Target: the protein-disulfide reductase DsbD domain-containing protein from Gemmatimonas sp.

Target sequence: MTRTARWWALPRAVLMIAVSGVASAQPAVTARSAHVEAAVVERGVGRVAVGRTVRDRRVLVLTVADGWHIYGTHSGNSGIPTRLQWTMALPARVTEVQWPMPNTAVRGRDTTFEYEGEVAVPFTIETVGAPKASSHAVDITLGVCRDVCLPERLRVVFRTR

Starting minibinder: MDLSNISADDMYRAMDEGERRLRERIIEQARRLLAVADAAGRDSPEYREAKRELIRLRREFLRRYGSDPIALLFLRAFFFHPRPQ

This is the structural model for those sequences.
């Protein structure tokens, strides 16, 4: 019984490392669940200051496994809305969260608003006053669906300078 | 009840141990249904049997917790959203 425990523990770790070897320039902002990957990436060049307000544009990218779908922030008359919950270091706050147009699906009496594949969600971080290097998070709760839906939760940590 | 405004956080609100265990069993059975779909196909007797057990667990959840709108959202969100094949 004891020989197999030490053998098969090692190969699993090696496979995970090989996948992350192709990681983008921002691996610290990627989170995965079984069927959804989430990352926060920079959008464009730099921040824009207007008076005492600094605006920092980012994109939340959700990648849904092939053959699966998630729901929009309005799911329709079935399903569960995808929810974002932001934990921001004050005085930074999130504004202008811009979900793309979802697909409309009809199944019998149910009409739902869904996403498949890659979903890009631009958003803005506003800071009033002197900016300070800070760490923030978004908690993502959703249902990911194929034959049935499964609950998944992800947390993405990201920084501003 | 406006289901479009209820979040997943509301579904994970504190609940008694019995409800938590039954939710976990339901999710486990949903994973089994997906595994059977992959292994034997959706037209198989194995798939029909797995789906029947999921329906049984859903009925038990309704019987025990059907008066709680947040508990009912769990069932709506995580059951019976098949795409047409």

All structures were computed, not measured, as was every verdict on whether a swap helped, hurt or preserved binding.

## Step 1: F79Q

F79Q was a predicted gain for binding. The binder's Phe79, in the C-terminal loop, had no lasting partner, whereas Gln79 hydrogen-bonded to target Ser78. An amide probably suited this polar target loop better than an aromatic ring, although contacts elsewhere also changed. The variant became the baseline.

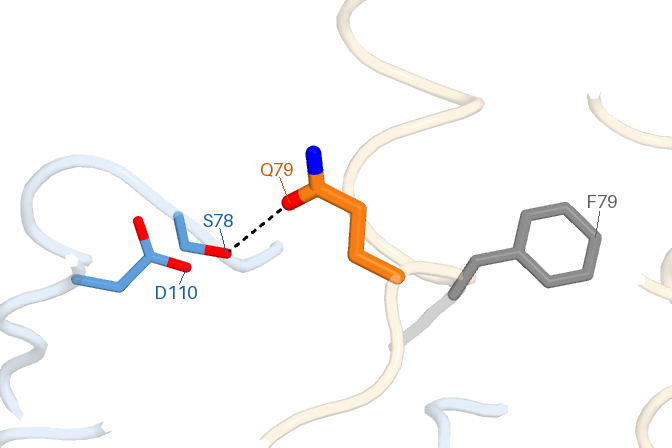
F79Q with target Ser78 and Asp110, showing the old side chain in gray, the new one in orange and target residues in blue. Only one of the repeated predictions is pictured each time, with dashes for its possible hydrogen bonds; the description keeps to bonds found in a majority of the models.

## Step 2: F78Q

F78Q was annotated as strongly reducing predicted affinity. Phe78, in the binder's fourth helix, had rested against target Pro151. Gln78 found no stable contact, and the binder docked differently, suggesting that the nonpolar ring had helped seat the helix. The baseline stayed.

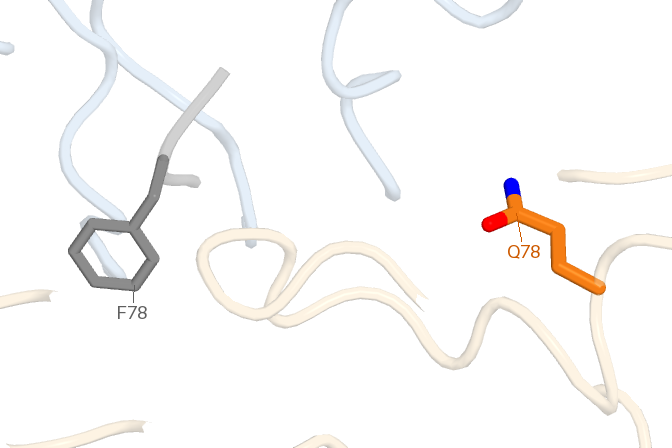
F78Q, with the old binder overlaid on the new pose.

## Step 3: A77L, H81Q, P82D

Relative to the baseline, A77L, H81Q and P82D made a far better predicted binder. In the fourth helix, Leu77 kept alanine's contact with target Ile80 and backbone hydrogen bond to Cys149, while adding nonpolar contact with Cys149 and Pro151.

In the following loop, His81 had leaned on target Arg107. Gln81 hydrogen-bonded to target His69 and Tyr71, lay along Arg146 and Asp147, and made backbone bonds to Arg107 and Asp147. Asp82 gave up proline's contact with Arg107 and sat near the like-charged Asp147. Fuller packing and the new hydrogen bonds plausibly drove the gain, but no swap was isolated. All three were carried forward.

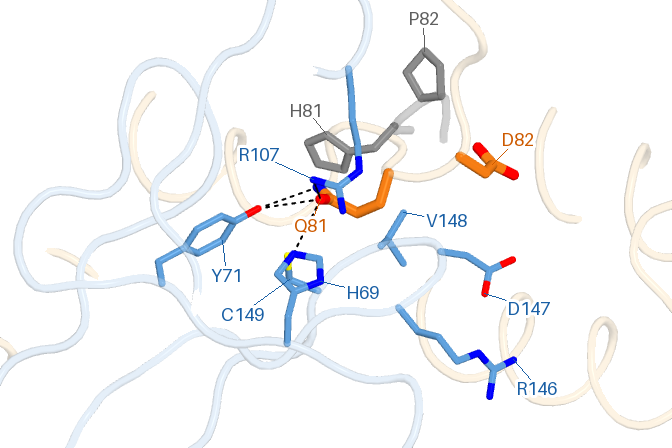
H81Q and P82D with target His69, Tyr71, Arg107, Arg146 and Asp147.

## Step 4: D9A

Predicted engagement of the target waned sharply with D9A. Asp9, in the binder's first helix, had formed a salt bridge with target Arg153. With alanine there, no reliable pose emerged, suggesting that this arginine needed a polar partner. The swap was dropped.

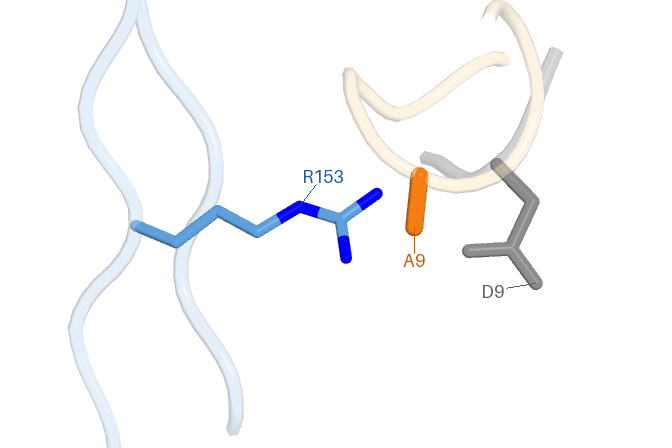
D9A, overlaid on the earlier pose, with target Arg153.

## Step 5: N5G, A14P, I70P

N5G, A14P and I70P were a large predicted loss for binding. None of these positions held a lasting target contact before or after, so direct contacts did not explain it. The pose shifted, and binder Leu3 and Ile6 lost their backbone bonds to target Arg83. Glycine's flexibility or proline's rigidity, particularly in the fourth helix at position 70, may have disturbed the backbone. The baseline stayed.

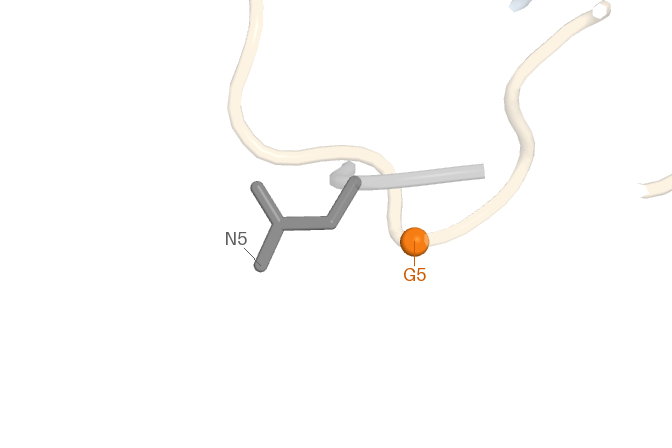
N5G, with the old binder overlaid on the new pose.

## Step 6: L73I, R76S, Q85T

L73I, R76S and Q85T were annotated as reducing predicted affinity. From the binder's fourth helix, Arg76 had hydrogen-bonded to the backbone of target Gly76, Ser78 and Gly79, and Leu73 had pressed against Ile80. Ser76 and Ile73 only grazed Ile80, while the terminal Thr85 lost a faint contact with target Gly108. Serine was probably too short to replace arginine, though the other swaps may have contributed. None was kept.

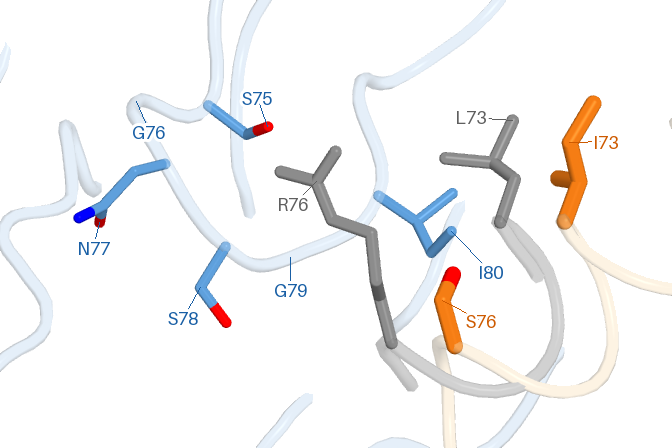
R76S and L73I with target residues Ser75 through Ile80.

## Step 7: L3F, I6Q, Y12F

Against the baseline, L3F, I6Q and Y12F made a far poorer predicted binder. In the N-terminal loop, Leu3 had touched target Pro81, and both Leu3 and Ile6 had made backbone bonds to target Arg83. Tyr12, in the first helix, had contacted target Thr141 and Arg153 and hydrogen-bonded to the Glu152 backbone. Neither new phenylalanine held a contact, and Gln6 merely brushed target Gln85. This end of the binder appeared to have loosened, and the set was discarded.

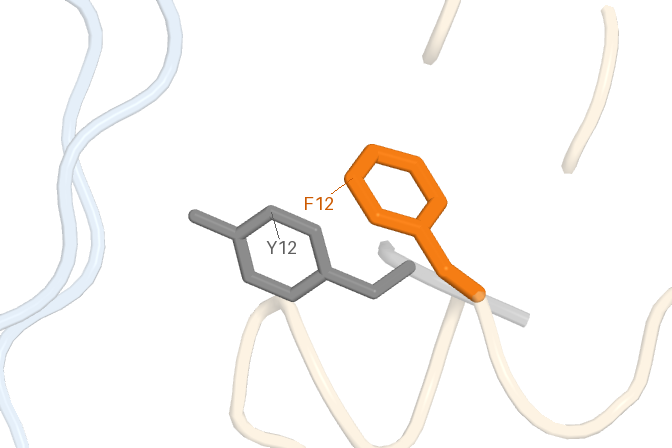
Y12F, with the old binder overlaid on the new pose.

## Step 8: Q81Y

With Q81Y, predicted engagement persisted essentially unchanged. Tyr81 kept the hydrogen bond to target Tyr71 and the backbone bond to Asp147. It met His69 and Arg107 through packing instead of hydrogen bonds, which may have been an even trade. The baseline retained Gln81.

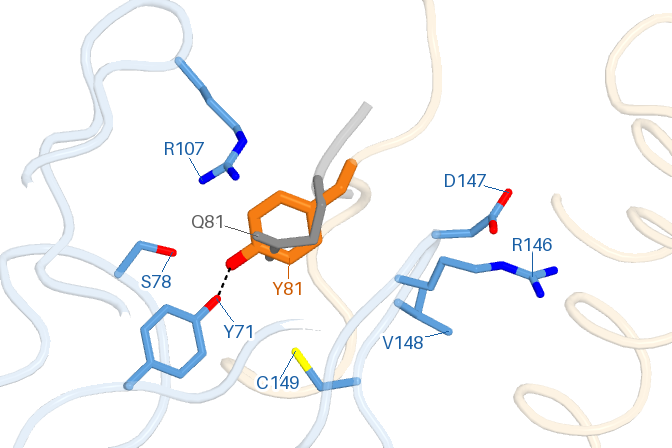
Q81Y with target Tyr71, Arg107, Arg146 and Asp147.

## Step 9: Y12L, I26L, R83P

Y12L, I26L and R83P were a predicted gain for binding. Of tyrosine's contacts, Leu12 kept only the one with target Thr141. Position 26, in the second helix, stayed off the interface. The binder's Pro83 lightly touched target Arg107, whereas its arginine predecessor had formed a salt bridge with Asp110.

Binder Ser4 gained a backbone bond to target Arg83, but the contacts overall did not explain the improvement. Proline may have stiffened the C-terminal loop. This variant became the baseline.

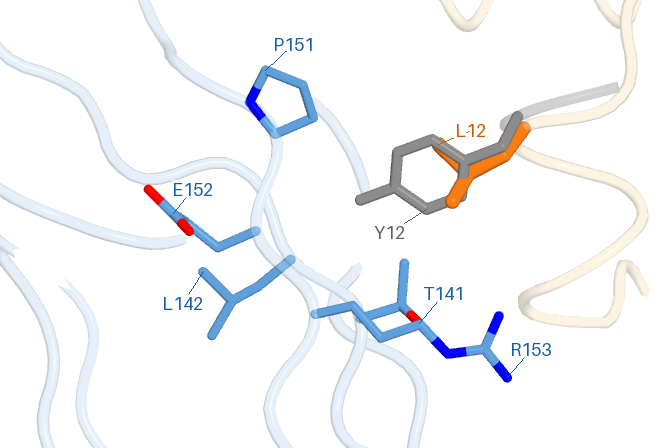
Y12L with target Thr141, Pro151, Glu152 and Arg153.

## Step 10: R76E

R76E was annotated as strongly reducing predicted affinity. Binder Arg76 had stretched along target Ser78, Gly79 and Ile80, hydrogen-bonding to the Gly79 backbone. The glutamate variant had no dependable pose, plausibly because a carboxylate cannot donate hydrogen bonds to backbone carbonyls. Arg76 stayed.

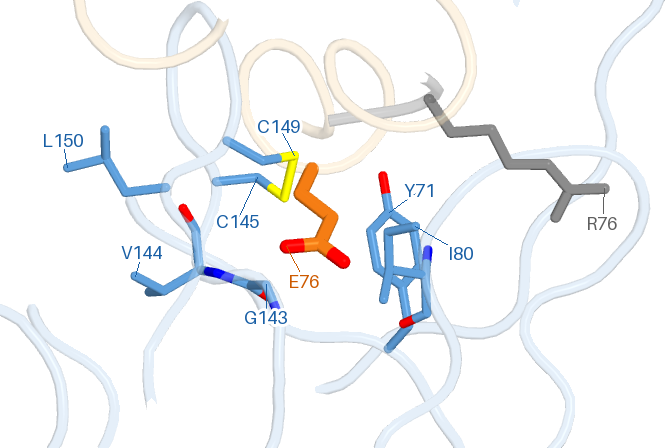
R76E, overlaid on the earlier pose, with target Tyr71, Ile80, Cys145 and Cys149.

## Step 11: A8V, D9N, L34G

Compared with the baseline, A8V, D9N and L34G made a poorer predicted binder. Leu34, in the second helix, had nestled among target Trp68, Arg146, Asp147, Val148 and Leu150. Gly34 kept only the backbone bond to Arg146. In the first helix, Val8 traded alanine's contact with target Thr141 for Leu142 and Pro151, and Asn9 replaced the Arg153 salt bridge with a hydrogen bond. Emptying the leucine's niche was a likely cost, though it was not tested alone. The baseline stayed.

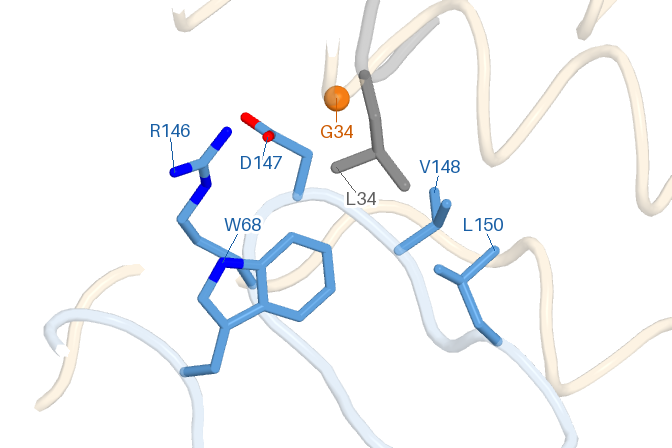
L34G with target Trp68, Arg146, Asp147, Val148 and Leu150.

## Step 12: N5A, A30V, R76T

Predicted engagement fell steeply with N5A, A30V and R76T, and no trustworthy pose remained. Binder Asn5 had skimmed target Arg83, and Ala30, in the second helix, had just reached Val148, Cys149 and Leu150. Valine may have crowded that spot, while threonine probably lacked Arg76's reach to the target loop. None was kept.

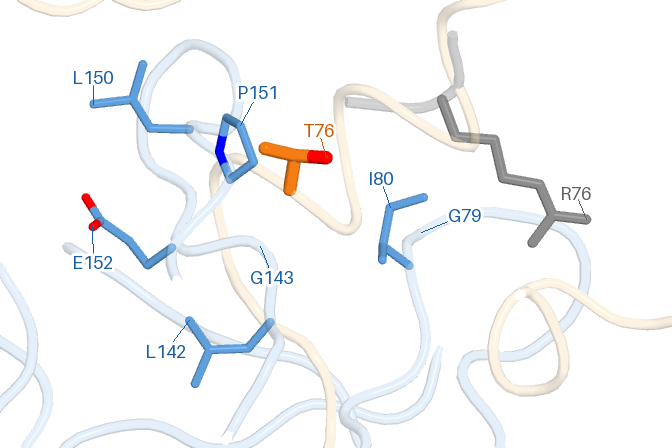
R76T, overlaid on the earlier pose, with target Gly79, Ile80 and Pro151.

## Step 13: F74Y, R76V, P84W

F74Y, R76V and P84W were a large predicted loss for binding. Binder Phe74, in the fourth helix, had grazed target Ile80, and Pro84, in the tail, had rested on Arg107. The variant could not be placed with confidence. The result fit a need for Arg76's length and hydrogen bonding, although the new aromatic residues may also have interfered. The baseline stayed.

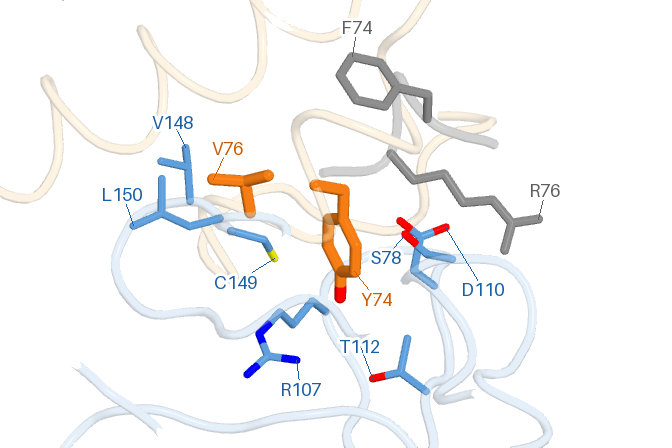
R76V and F74Y, overlaid on the earlier pose, with target Ser78, Arg107 and Val148.

## Step 14: I6V

I6V was annotated as neutral for predicted affinity. Both residues hydrogen-bonded to target Arg83 through the binder's backbone, which probably explained why a slightly smaller side chain mattered little. Ile6 was retained.

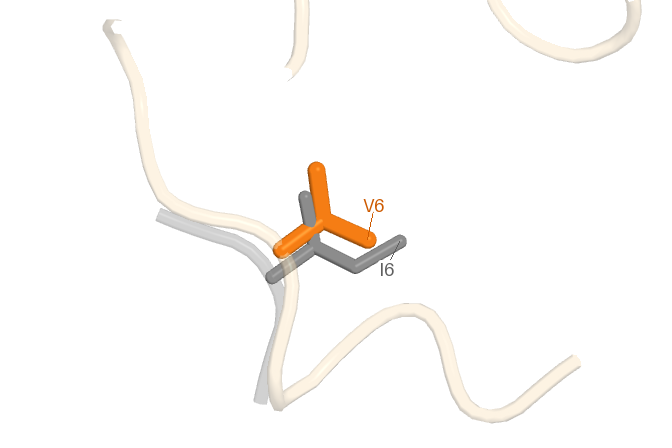
Close-up of I6V.

## Step 15: N5S, Q81T, D82N

Relative to the baseline, N5S, Q81T and D82N made a far poorer predicted binder, with no credible pose. Binder Asn5 had only brushed target Arg83, and Asp82 had made a backbone bond to Arg107. Gln81 had been more deeply involved, bonding to target His69, Tyr71 and Asp147. Threonine may have been too short for a site that accepted glutamine and tyrosine. The set was dropped.

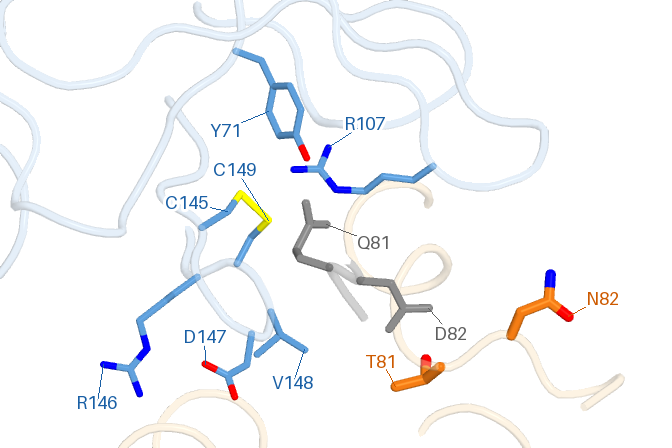
Q81T and D82N, overlaid on the earlier pose, with target Tyr71, Arg107 and Asp147.

## Step 16: M11F, R42E, L77I

Modelled engagement waned sharply with M11F, R42E and L77I, and the pose shifted. Ile77 kept the backbone bond to target Cys149 but lost leucine's packing against Ile80, Cys149 and Pro151, perhaps because its side chain branched closer to the backbone. In the first helix, Phe11 touched target Ile80, whereas methionine had touched target Arg83. In a binder loop, Glu42 exchanged arginine's salt bridge to target Asp147 for one to Arg146, removing a like-charge pairing without rescuing the variant. The baseline stayed.

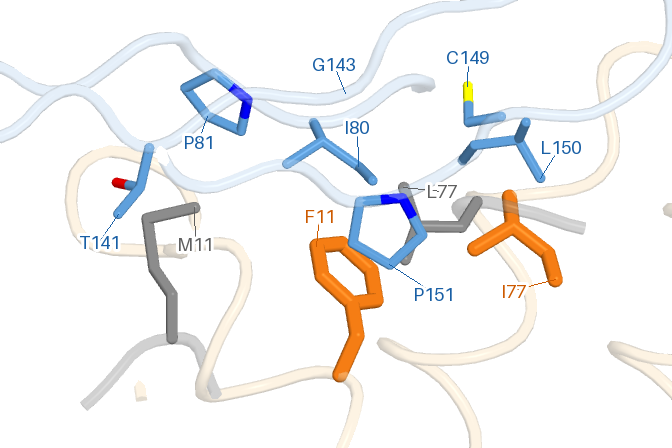
L77I and M11F with target Ile80, Pro81, Cys149 and Pro151.

## Step 17: L54A, F74M, D82N

L54A, F74M and D82N were a predicted loss for binding. Ala54, in the third helix, lost leucine's slight contact with target Val148. Met74 grazed target Ile80 as phenylalanine had, and Asn82 kept the backbone bond to Arg107 while adding packing there. These small differences did not explain the loss, which may have reflected poorer packing inside the binder. None was kept.

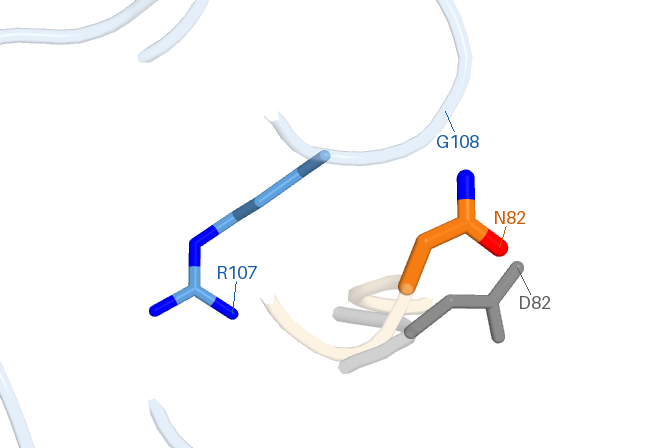
D82N with target Arg107 and Gly108.

## What the predictions favored

The best design came from step 9 and carried Y12L, I26L, A77L, F79Q, H81Q, P82D and R83P. It was predicted to bind far better than the start, with a confidently modelled interface.

Final sequence: MDLSNISADDMLRAMDEGERRLRERLIEQARRLLAVADAAGRDSPEYREAKRELIRLRREFLRRYGSDPIALLFLRLFQFQDPPQ

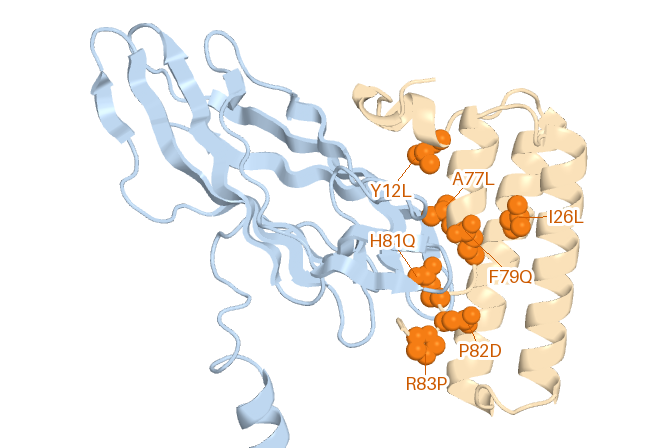
The final complex, with the target in pale blue, the binder in pale orange and changed side chains as orange spheres.

The predictions favored nonpolar side chains against target Ile80 and the stretch from Val148 to Pro151, especially binder Leu34 and Leu77, along with a retained Phe78. Around these they favored specific polar partners: binder Asp9 for target Arg153, Arg76 for the backbone around target Gly79, and Gln79 for target Ser78. Binder position 81 did best with a long hydrogen-bonding residue, glutamine or tyrosine, reaching target Tyr71. Position 6, which bonded through its backbone, accepted isoleucine or valine.

The clearest swaps to avoid, each tested alone, were alanine at binder position 9, glutamate at 76 and glutamine at 78. Evidence from combined swaps was less certain, but it argued against short residues at 76 and 81, glycine at 34, isoleucine at 77 and proline within the fourth helix.